An antibody Fv against a dinitrogenase iron-molybdenum cofactor biosynthesis protein

The binder covered a largely helical surface of a dinitrogenase iron-molybdenum cofactor biosynthesis protein from Candidatus Woesearchaeota. Acidic, basic and nonpolar side chains lay side by side on this surface, bordered by loops and a strand. All structures and binding effects described here were computed, and would need to be confirmed by experiment.

Target sequence: MKVVVSAKSNDIKSEVDPRFGRCRYFIIAHIENKVITSIEIIENTAKELEHGAGTKAAEIVAETGAKVLITGRLGPNAIEALSHFGIQAYSATCDINSAIKDFIDEKLKRI

Starting Fv: VH: QVQLVQSGAELKKPGSSVKVSCKASGYTLTDGMMNWVKQAPGQGLEWIGRIVPASGITHYNQDFKDKATLTVDKSTNTAYMELSSLRSEDTAVYYCARSRHLSLADWGQGTLVTVSS VL: DIQMTQSPSTLSASVGDRVTITCKASENIGIYLSWYQQKPGKAPKLLIYGASKLQTGVPSRFSGSGSGTDFTLTISSLQPDDFATYYCGQNSLLSDTFGQGTKVEVK

Predicted structure:
């Protein structure tokens, strides 16, 4: 399973960025048997857009092949865009490693 | 590295259908999206649509929504495009292409489909 | 749909020339513009992504610039291998569109 997290920095020890469209990084976690097996990090180029950052960020996440997004907040355009790609979003306000663990443990609220 | 290998050229009669394959190697199809592009003889590039292999969700260019059907077979790491009700204007080279950086980064070699009466 | 308009349609050039091709989007697409090279009988090849980022393996004589609606591909010193057709493209995951192409041919 592939999970994407909006991140404040390029390190899994950093915090979930509550801003989906304006976060600096997306961290891509590969999860097998409830364990993180690998991590990839990409820059969110949508953060620099004047308009449509949430929609473009959803496209960036979709291109990774992820079905799950962990973030803080989503606007209505981001919600609609993510639904076009079959991506389920969950809310977290902690560090990224803890947020992924909470997702695996089914403790996160869906957005 | 990433390779997309398409099925061979097809000669078809009007009214028939064709299914073009695109076999991926060097990555797992569910780790991205697959696009299809048409190029008629002497013409430019025209986007047909894309499929999200992880979910099977498809997005089509309006001009192709009644012409093309995109599918994947995850077990063979292969994407497919079927063209229905073939007409002479469907004669073209068809490409599969993988998205990276929101760009078509890796392309198949192309499949010529010729529709002649 | 976003319309992409390239200029010129055909360009005659000599080896060593500086070549400039432009692409105009019908609406603001930010930096999400790509450039492709295609030679006869071959698949397109990605040259530039994100308006200005050079794809791996592409020679440094290729460069891209622009943002919003106006974009430029530049070949600083044309080589024999660069005679080809060039396309710009915007890649939205809901819809992609391409410019009509620019053929760069021997003068």
């Amino acid at each position: 399973m592939k999970v994407v997290v909006s991140a404040k920095s390029n390190d899994i020890k950093s915090e979930v960025d509550p801003r989906f469209g304006r976060c600096r990084y997306f961290i891509i976690a590969h999860i097998e048997n409830k364990v993180i097996t690998s991590i990839e990090i990409i820059e969110n180029t949508a953060k620099e857009l004047e308009h449509g950052a949430g929609t473009k960020a959803a496209e960036i996440v979709a291109e990774t092949g992820a079905k799950v997004l962990i973030t803080g907040r989503l606007g209505p355009n981001a919600i609609e865009a993510l639904s076009h790609f079959g991506i389920q979003a969950y809310s977290a306000t902690c560090d990224i490693n803890s947020a992924i663990k909470d997702f695996i443990d089914e403790k996160l609220k869906r957005i | 590295q990433v390779q997309l290998v398409q099925s061979g050229a097809e000669l078809k009669k009007p009214g028939s259908s064709v299914k073009v394959s695109c076999k991926a190697s060097g990555y797992t199809l569910t780790d991205g999206m697959m696009n299809w592009v048409k190029q008629a003889p002497g013409q430019g590039l025209e986007w047909i649509g894309r499929i999200v292999p992880a979910s099977g969700i498809t997005h089509y260019n309006q001009d192709f929504k009644d012409k093309a059907t995109l599918t994947v077979d995850k077990s063979t790491n292969t994407a497919y495009m079927e063209l229905s009700s073939l007409r002479s204007e469907d004669t073209a080279v068809y490409y599969c292409a993988r998205s990276r950086h929101l760009s078509l980064a890796d392309w198949g070699q192309g499949t010529l489909v010729t529709v002649s009466s | 749909d976003i319309q992409m308009t390239q200029s010129p349609s055909t360009l005659s050039a000599s080896v060593g020339d500086r070549v400039t091709i432009t692409c105009k989007a019908s609406e603001n697409i930010g930096i999400y513009l790509s450039w492709y090279q295609q030679k006869p009988g071959k698949a397109p090849k990605l040259l530039i992504y994100g308006a200005s980022k050079l794809q791996t393996g592409v020679p440094s004589r290729f460069s891209g610039s622009g943002s919003g609606t106006d974009f430029t591909l530049t070949i600083s010193s044309l080589q024999p291998d660069d005679f080809a057709t060039y396309y710009c493209g915007q890649n939205s995951l809901l819809s992609d569109t391409f410019g009509q192409g620019t053929k760069v041919e021997v003068k």

Binder residues are marked HC (heavy chain) or LC (light chain) and numbered sequentially along each chain, without an antibody numbering scheme. Unmarked residues belong to the target. Its helices contributed T55, K56, E59, I60, A62, E63, T64, A81, H84 and F85 to the site, its loops T45, A46, L49, G65, K67 and G86, and a strand K2. Each trial was built on, and compared with, the best design so far.

Trial 1. For the HC G32N+L102F variant, predicted binding deteriorated sharply. HC G32, in CDR-H1, had grazed E63, T64 and G65, while HC L102, in CDR-H3, had packed against K56, E59, I60 and E63 and hydrogen-bonded to E63 through its backbone. The variant could not be placed confidently on the target. Both edits added bulk, so either might have crowded the helix.

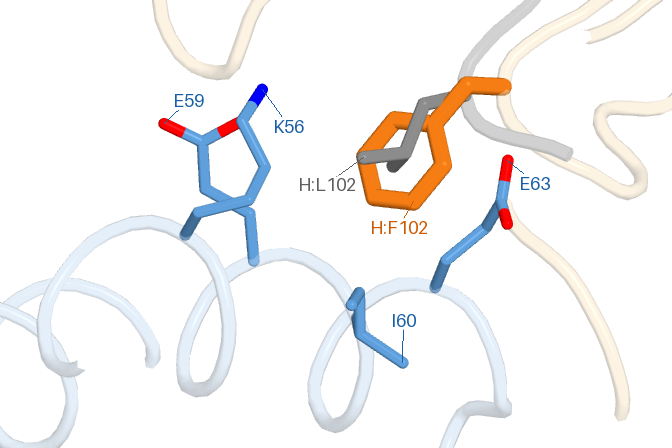
HC L102F beside K56, E59, I60 and E63, with the old side chain gray, the new one orange and target residues blue. In every panel, a dashed line is a polar contact in that particular model; the text goes by what most predictions agree on, which may be fewer bonds.

Trial 2. HC S99R was assessed next, and its computed binding was far weaker than that of the starting design. The CDR-H3 serine had rested against E63. Arginine formed salt bridges with E59 and E63 but also brought its positive charge close to K56, while a like-charge approach between HC K74 and K67 disappeared. Repulsion from K56 may have offset the salt bridges in this pose, although the contacts did not fully explain so large a loss.

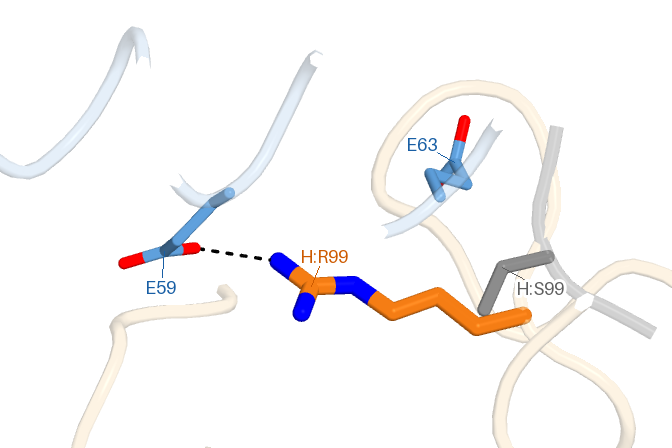
HC S99R with E59 and E63.

Trial 3. Following HC T30V+LC L93E, the target was predicted to be bound much less well. HC position 30, in CDR-H1, only brushed G65 with either residue. LC L93, in CDR-L3, had packed against E59, E63 and F85 and made a backbone hydrogen bond to E59, whereas glutamate merely skimmed K56. An acid probably suited this acidic and aromatic patch poorly, though the edits were not separated.

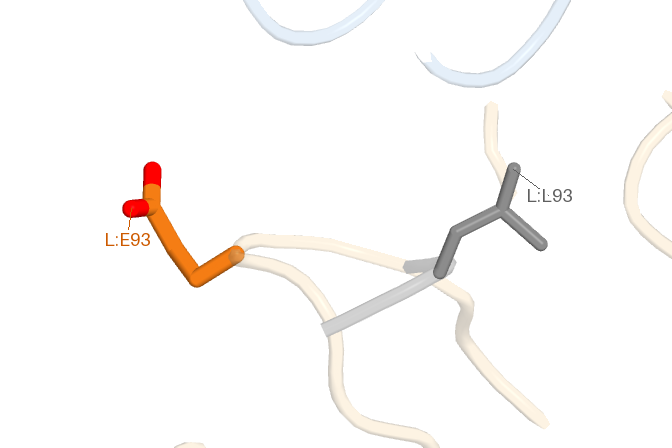
LC L93E, with the old binder laid onto the new pose and no target residue close enough to draw.

Trial 4. The computed verdict on LC G30D+S92G was improved binding, and both edits were carried forward. In CDR-L1, aspartate packed against L49, which glycine had hardly reached. In CDR-L3, the new glycine lost serine's faint contact with K56 and kept that with E59. HC I57 no longer packed against H84, and LC L93 lost its hydrogen bond to E59. Added packing or a more flexible loop could have produced the gain.

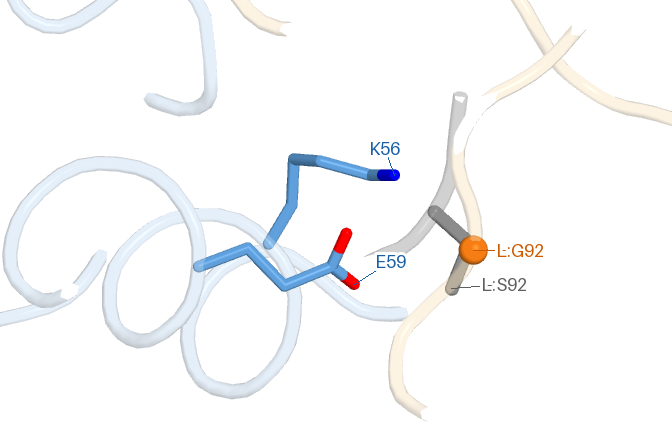
LC S92G with K56 and E59.

Trial 5. With HC L102R, predicted affinity fell steeply. Leucine had lain against E59, I60 and E63, its backbone bonded to E63, and arginine yielded no reliable pose. Despite the neighbouring acids, this position apparently needed a compact nonpolar group against I60, and a long, charged side chain was a poor substitute.

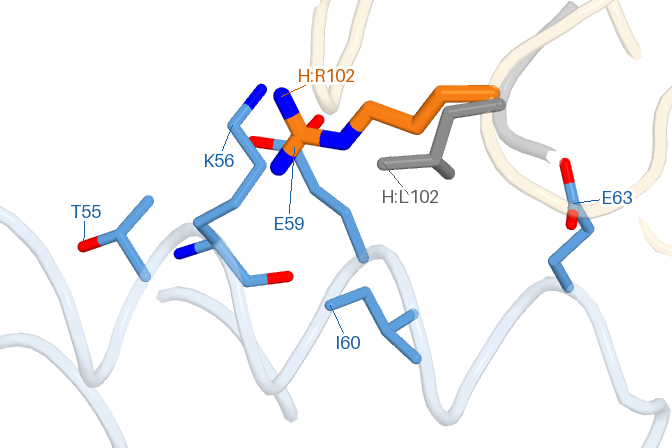
HC L102R, laid onto the earlier design's pose, with T55, K56, E59, I60 and E63.

Trial 6. LC L93V was computed to bind far worse. Leucine had by now come to span T55, E59, A81 and F85. Valine kept E59 and F85, added H84 and regained the backbone hydrogen bond to E59, but lost T55 and A81; LC Y32 also stopped packing against T45. Leucine's longer reach therefore seemed to matter beyond its nonpolar character.

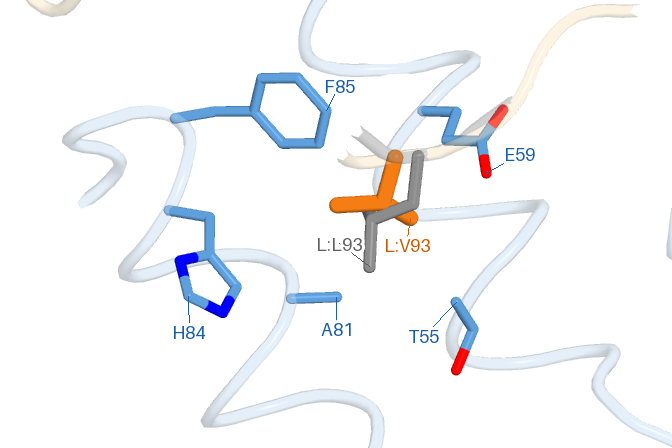
LC L93V with T55, E59, A81, H84 and F85.

Trial 7. For HC D31P+L102F, modelled binding weakened greatly. HC D31 had formed a salt bridge with K2, and HC L102 had sat against E59, I60 and E63. No dependable pose emerged. Proline removed a charge and would constrain CDR-H1, but the recurrence of the first trial's outcome also cast suspicion on the bulky phenylalanine.

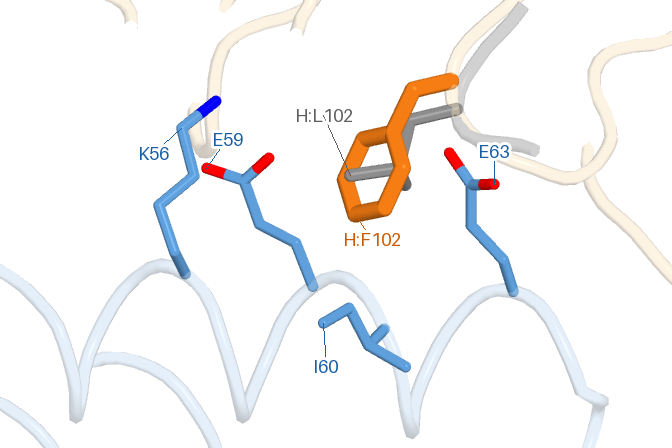
HC L102F with K56, E59, I60 and E63.

Trial 8. The HC L102F+LC L93V variant had a predicted affinity far below that of the best design so far. It replaced both the leucine against I60 and the one reaching T55 and A81, and its position on the target was unresolved. Because LC L93V had been costly alone, this result said little more about phenylalanine.

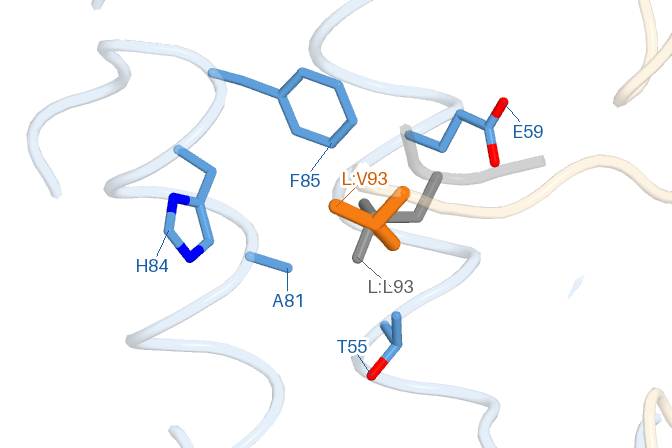
LC L93V with T55, E59, A81, H84 and F85.

Trial 9. After LC Y32F+L94H, the target was expected to be bound less well. Phenylalanine in CDR-L1 still packed against L49 and K56, but lost tyrosine's packing on T45 and its hydrogen bonds to T45 and the backbone of T45 and A46. In CDR-L3, histidine only grazed H84, against which leucine had packed. New contacts from HC H59 and LC L93 to H84 evidently did not compensate, and either edit could have been responsible.

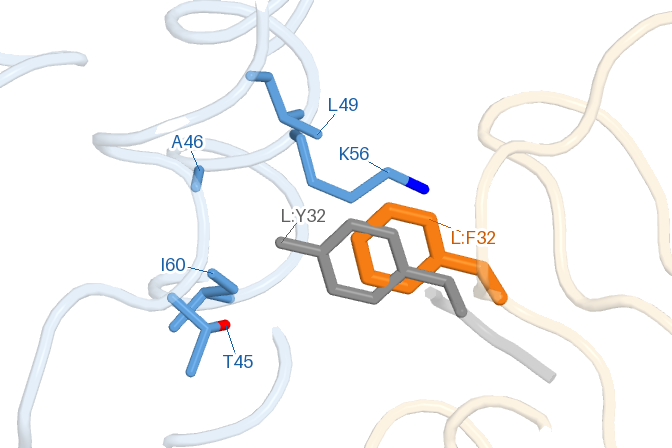
LC Y32F with T45, A46, L49, K56 and I60.

Trial 10. For HC S99L+L102R, the prediction was much poorer binding. The original CDR-H3 residues had both contacted E63, and the variant had no trustworthy pose. HC L102R had done as badly alone, so the effect of leucine at HC position 99 remained unknown.

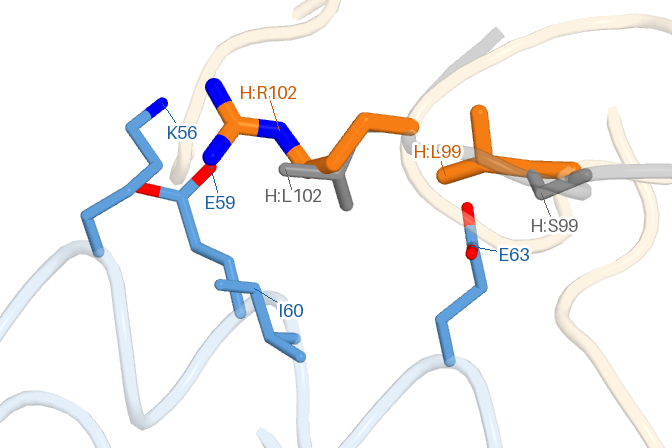
HC S99L+L102R, laid onto the earlier design's pose, with K56, E59, I60 and E63.

Trial 11. With HC M33L, computed affinity rose, and the edit was retained. The CDR-H1 methionine had packed against E63 and F85. Leucine kept only E63, while HC V52 in CDR-H2 now packed against F85. The shorter, branched side chain may have let the neighbouring loops settle more closely onto the target.

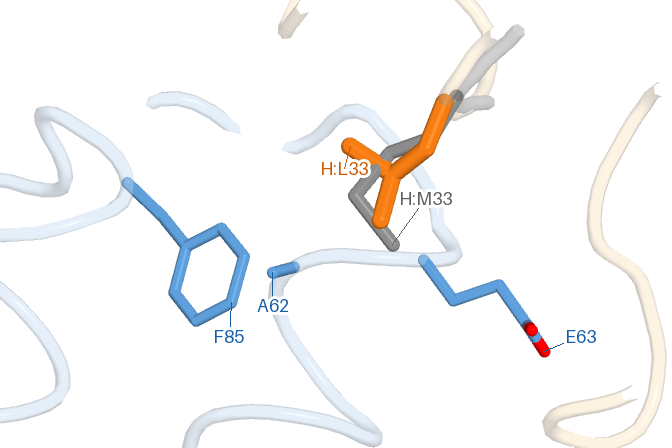
HC M33L with A62, E63 and F85.

Trial 12. HC S55T left predicted binding about the same and was not kept. The CDR-H2 serine had just brushed F85, whereas threonine packed against K67. This contact at the rim of the site apparently contributed little.

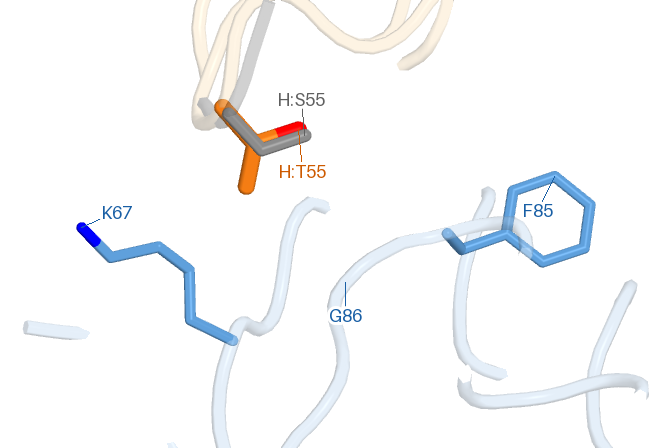
HC S55T with K67, F85 and G86.

Trial 13. The modelled binding of HC S55T+R100K was on par with that of the best design so far, and neither edit was adopted. Threonine now packed against both K67 and G86. In CDR-H3, lysine preserved arginine's hydrogen bond to E63, as might be expected of a bond made through the backbone.

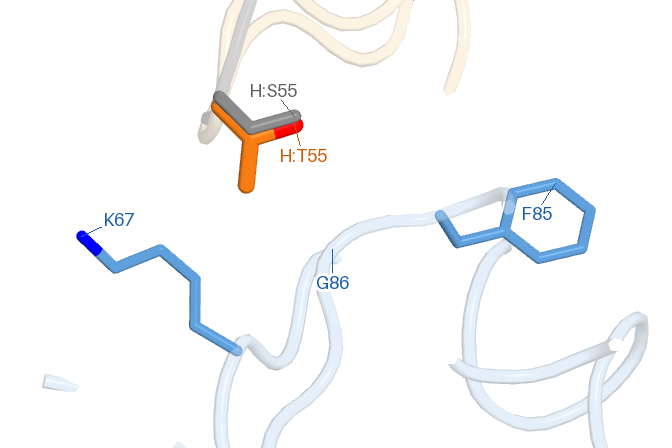
HC S55T with K67, F85 and G86.

Trial 14. Following HC S99R+LC N91V, the target was predicted to be bound better, and both edits were carried forward. Arginine kept serine's packing against E63 and added salt bridges with E59 and E63, this time without the close approach to K56. LC position 91, in CDR-L3, lightly touched K56 and E59 before and after. HC G32 gained a backbone-to-backbone hydrogen bond with E63 and HC A54 packed against G65, while HC R100 lost its bond to E63 and LC Y32 its packing on T45. The contrast with trial 2 suggested that arginine depended on its surroundings, but LC N91V could not be distinguished from the earlier retained edits as the cause.

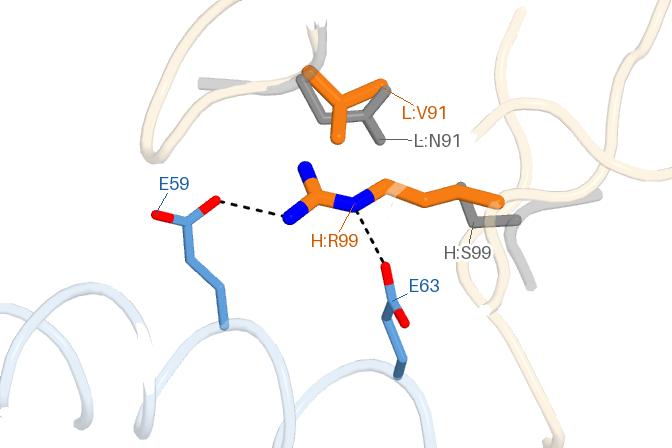
HC S99R+LC N91V with E59 and E63.

Trial 15. The computed verdict on the reversion HC L33M was weaker binding. Methionine packed against A62 and F85 as well as E63, yet the HC G32 hydrogen bond to E63 and the HC A54 contact with G65 were lost. As in trial 11, leucine was favored despite touching less of the target, plausibly because it let its neighbours fit better.

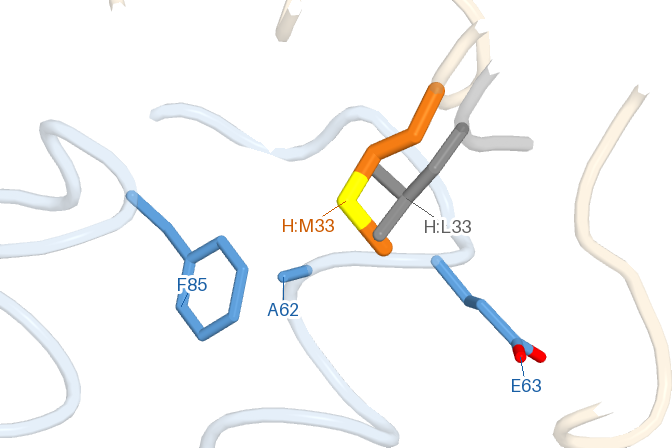
HC L33M with A62, E63 and F85.

Trial 16. With HC L29V, predicted affinity was maintained. Neither residue at this CDR-H1 position made a lasting contact with the target, consistent with the neutral result, and leucine stayed.

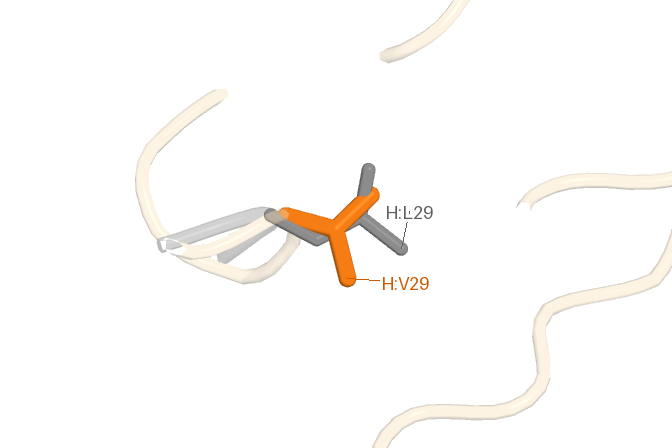
HC L29V, with no target residue close enough to draw.

Trial 17. HC R100K+LC S95M made no appreciable difference to computed binding and was not carried forward. Arginine had only skimmed E63, and lysine skimmed E63 and T64. LC position 95, in CDR-L3, had no persistent target contact with either residue, so little at the interface changed.

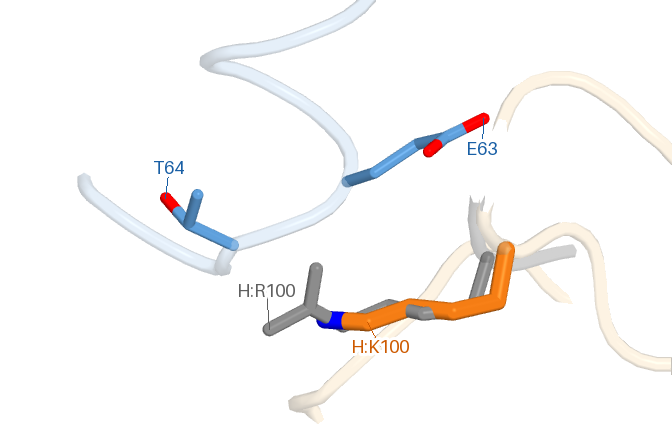
HC R100K with E63 and T64.

Trial 18. For HC R99Y+LC D30F, predicted binding deteriorated severely. Arginine had formed salt bridges with E59 and E63, and aspartate had packed against L49. The variant could not be positioned with confidence. Lost charge pairing, aromatic bulk at either site, or both might have accounted for this.

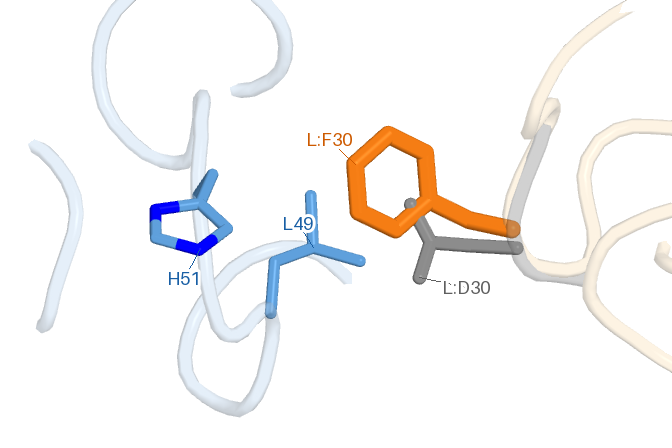
LC D30F, laid onto the earlier design's pose, with L49 and H51.

The best design overall was that of trial 14, carrying HC M33L+S99R and LC G30D+N91V+S92G. It was predicted to bind far better than the starting design, with a confidently modelled interface.

Final Fv: VH: QVQLVQSGAELKKPGSSVKVSCKASGYTLTDGLMNWVKQAPGQGLEWIGRIVPASGITHYNQDFKDKATLTVDKSTNTAYMELSSLRSEDTAVYYCARRRHLSLADWGQGTLVTVSS VL: DIQMTQSPSTLSASVGDRVTITCKASENIDIYLSWYQQKPGKAPKLLIYGASKLQTGVPSRFSGSGSGTDFTLTISSLQPDDFATYYCGQVGLLSDTFGQGTKVEVK

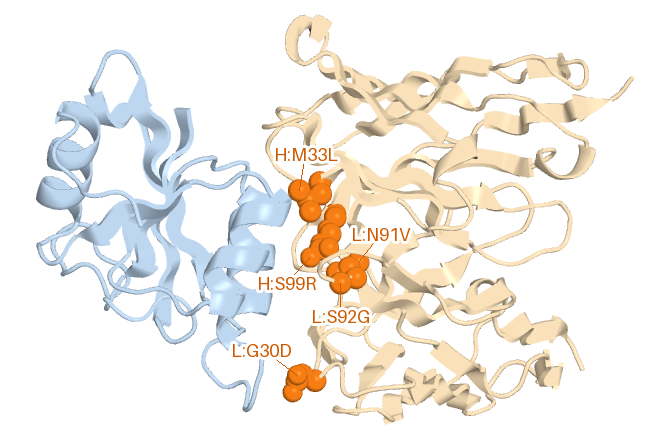
The final complex, with the target pale blue, the binder pale orange and side chains that differ from the start shown as orange spheres.

Taken together, the predictions favored a binder fitted closely around E59 and E63, with backbone hydrogen bonds from HC G32, H101 and L102 to E63 and from LC L93 to E59. They favored leucine at HC 102 against K56 and I60, at LC 93 across T55, E59, A81, H84 and F85, and at HC 33 against E63. Arginine at HC 99 paired with both acids, but was favored only in a later background where it stayed clear of K56.

Around this core, the favored design held LC Y32 against L49 and K56 with a hydrogen bond to the T45 backbone, LC D30 against L49, and LC L94, HC I57 and HC H59 over the H84 and F85 patch. Its valine at LC 91 and glycine at LC 92 were never tested singly. Conservative changes at HC 29, 55 and 100, and methionine at LC 95, made little predicted difference.

The predictions argued against arginine at HC 102, valine at LC 93 and methionine at HC 33. Less certainly, because these appeared only in paired edits, they disfavored phenylalanine at HC 102, an acid at LC 93 and removal of the LC Y32 hydroxyl. Additional contacts were not in themselves a sign of better predicted binding; side chains that left the neighbouring loops well seated appeared to matter more.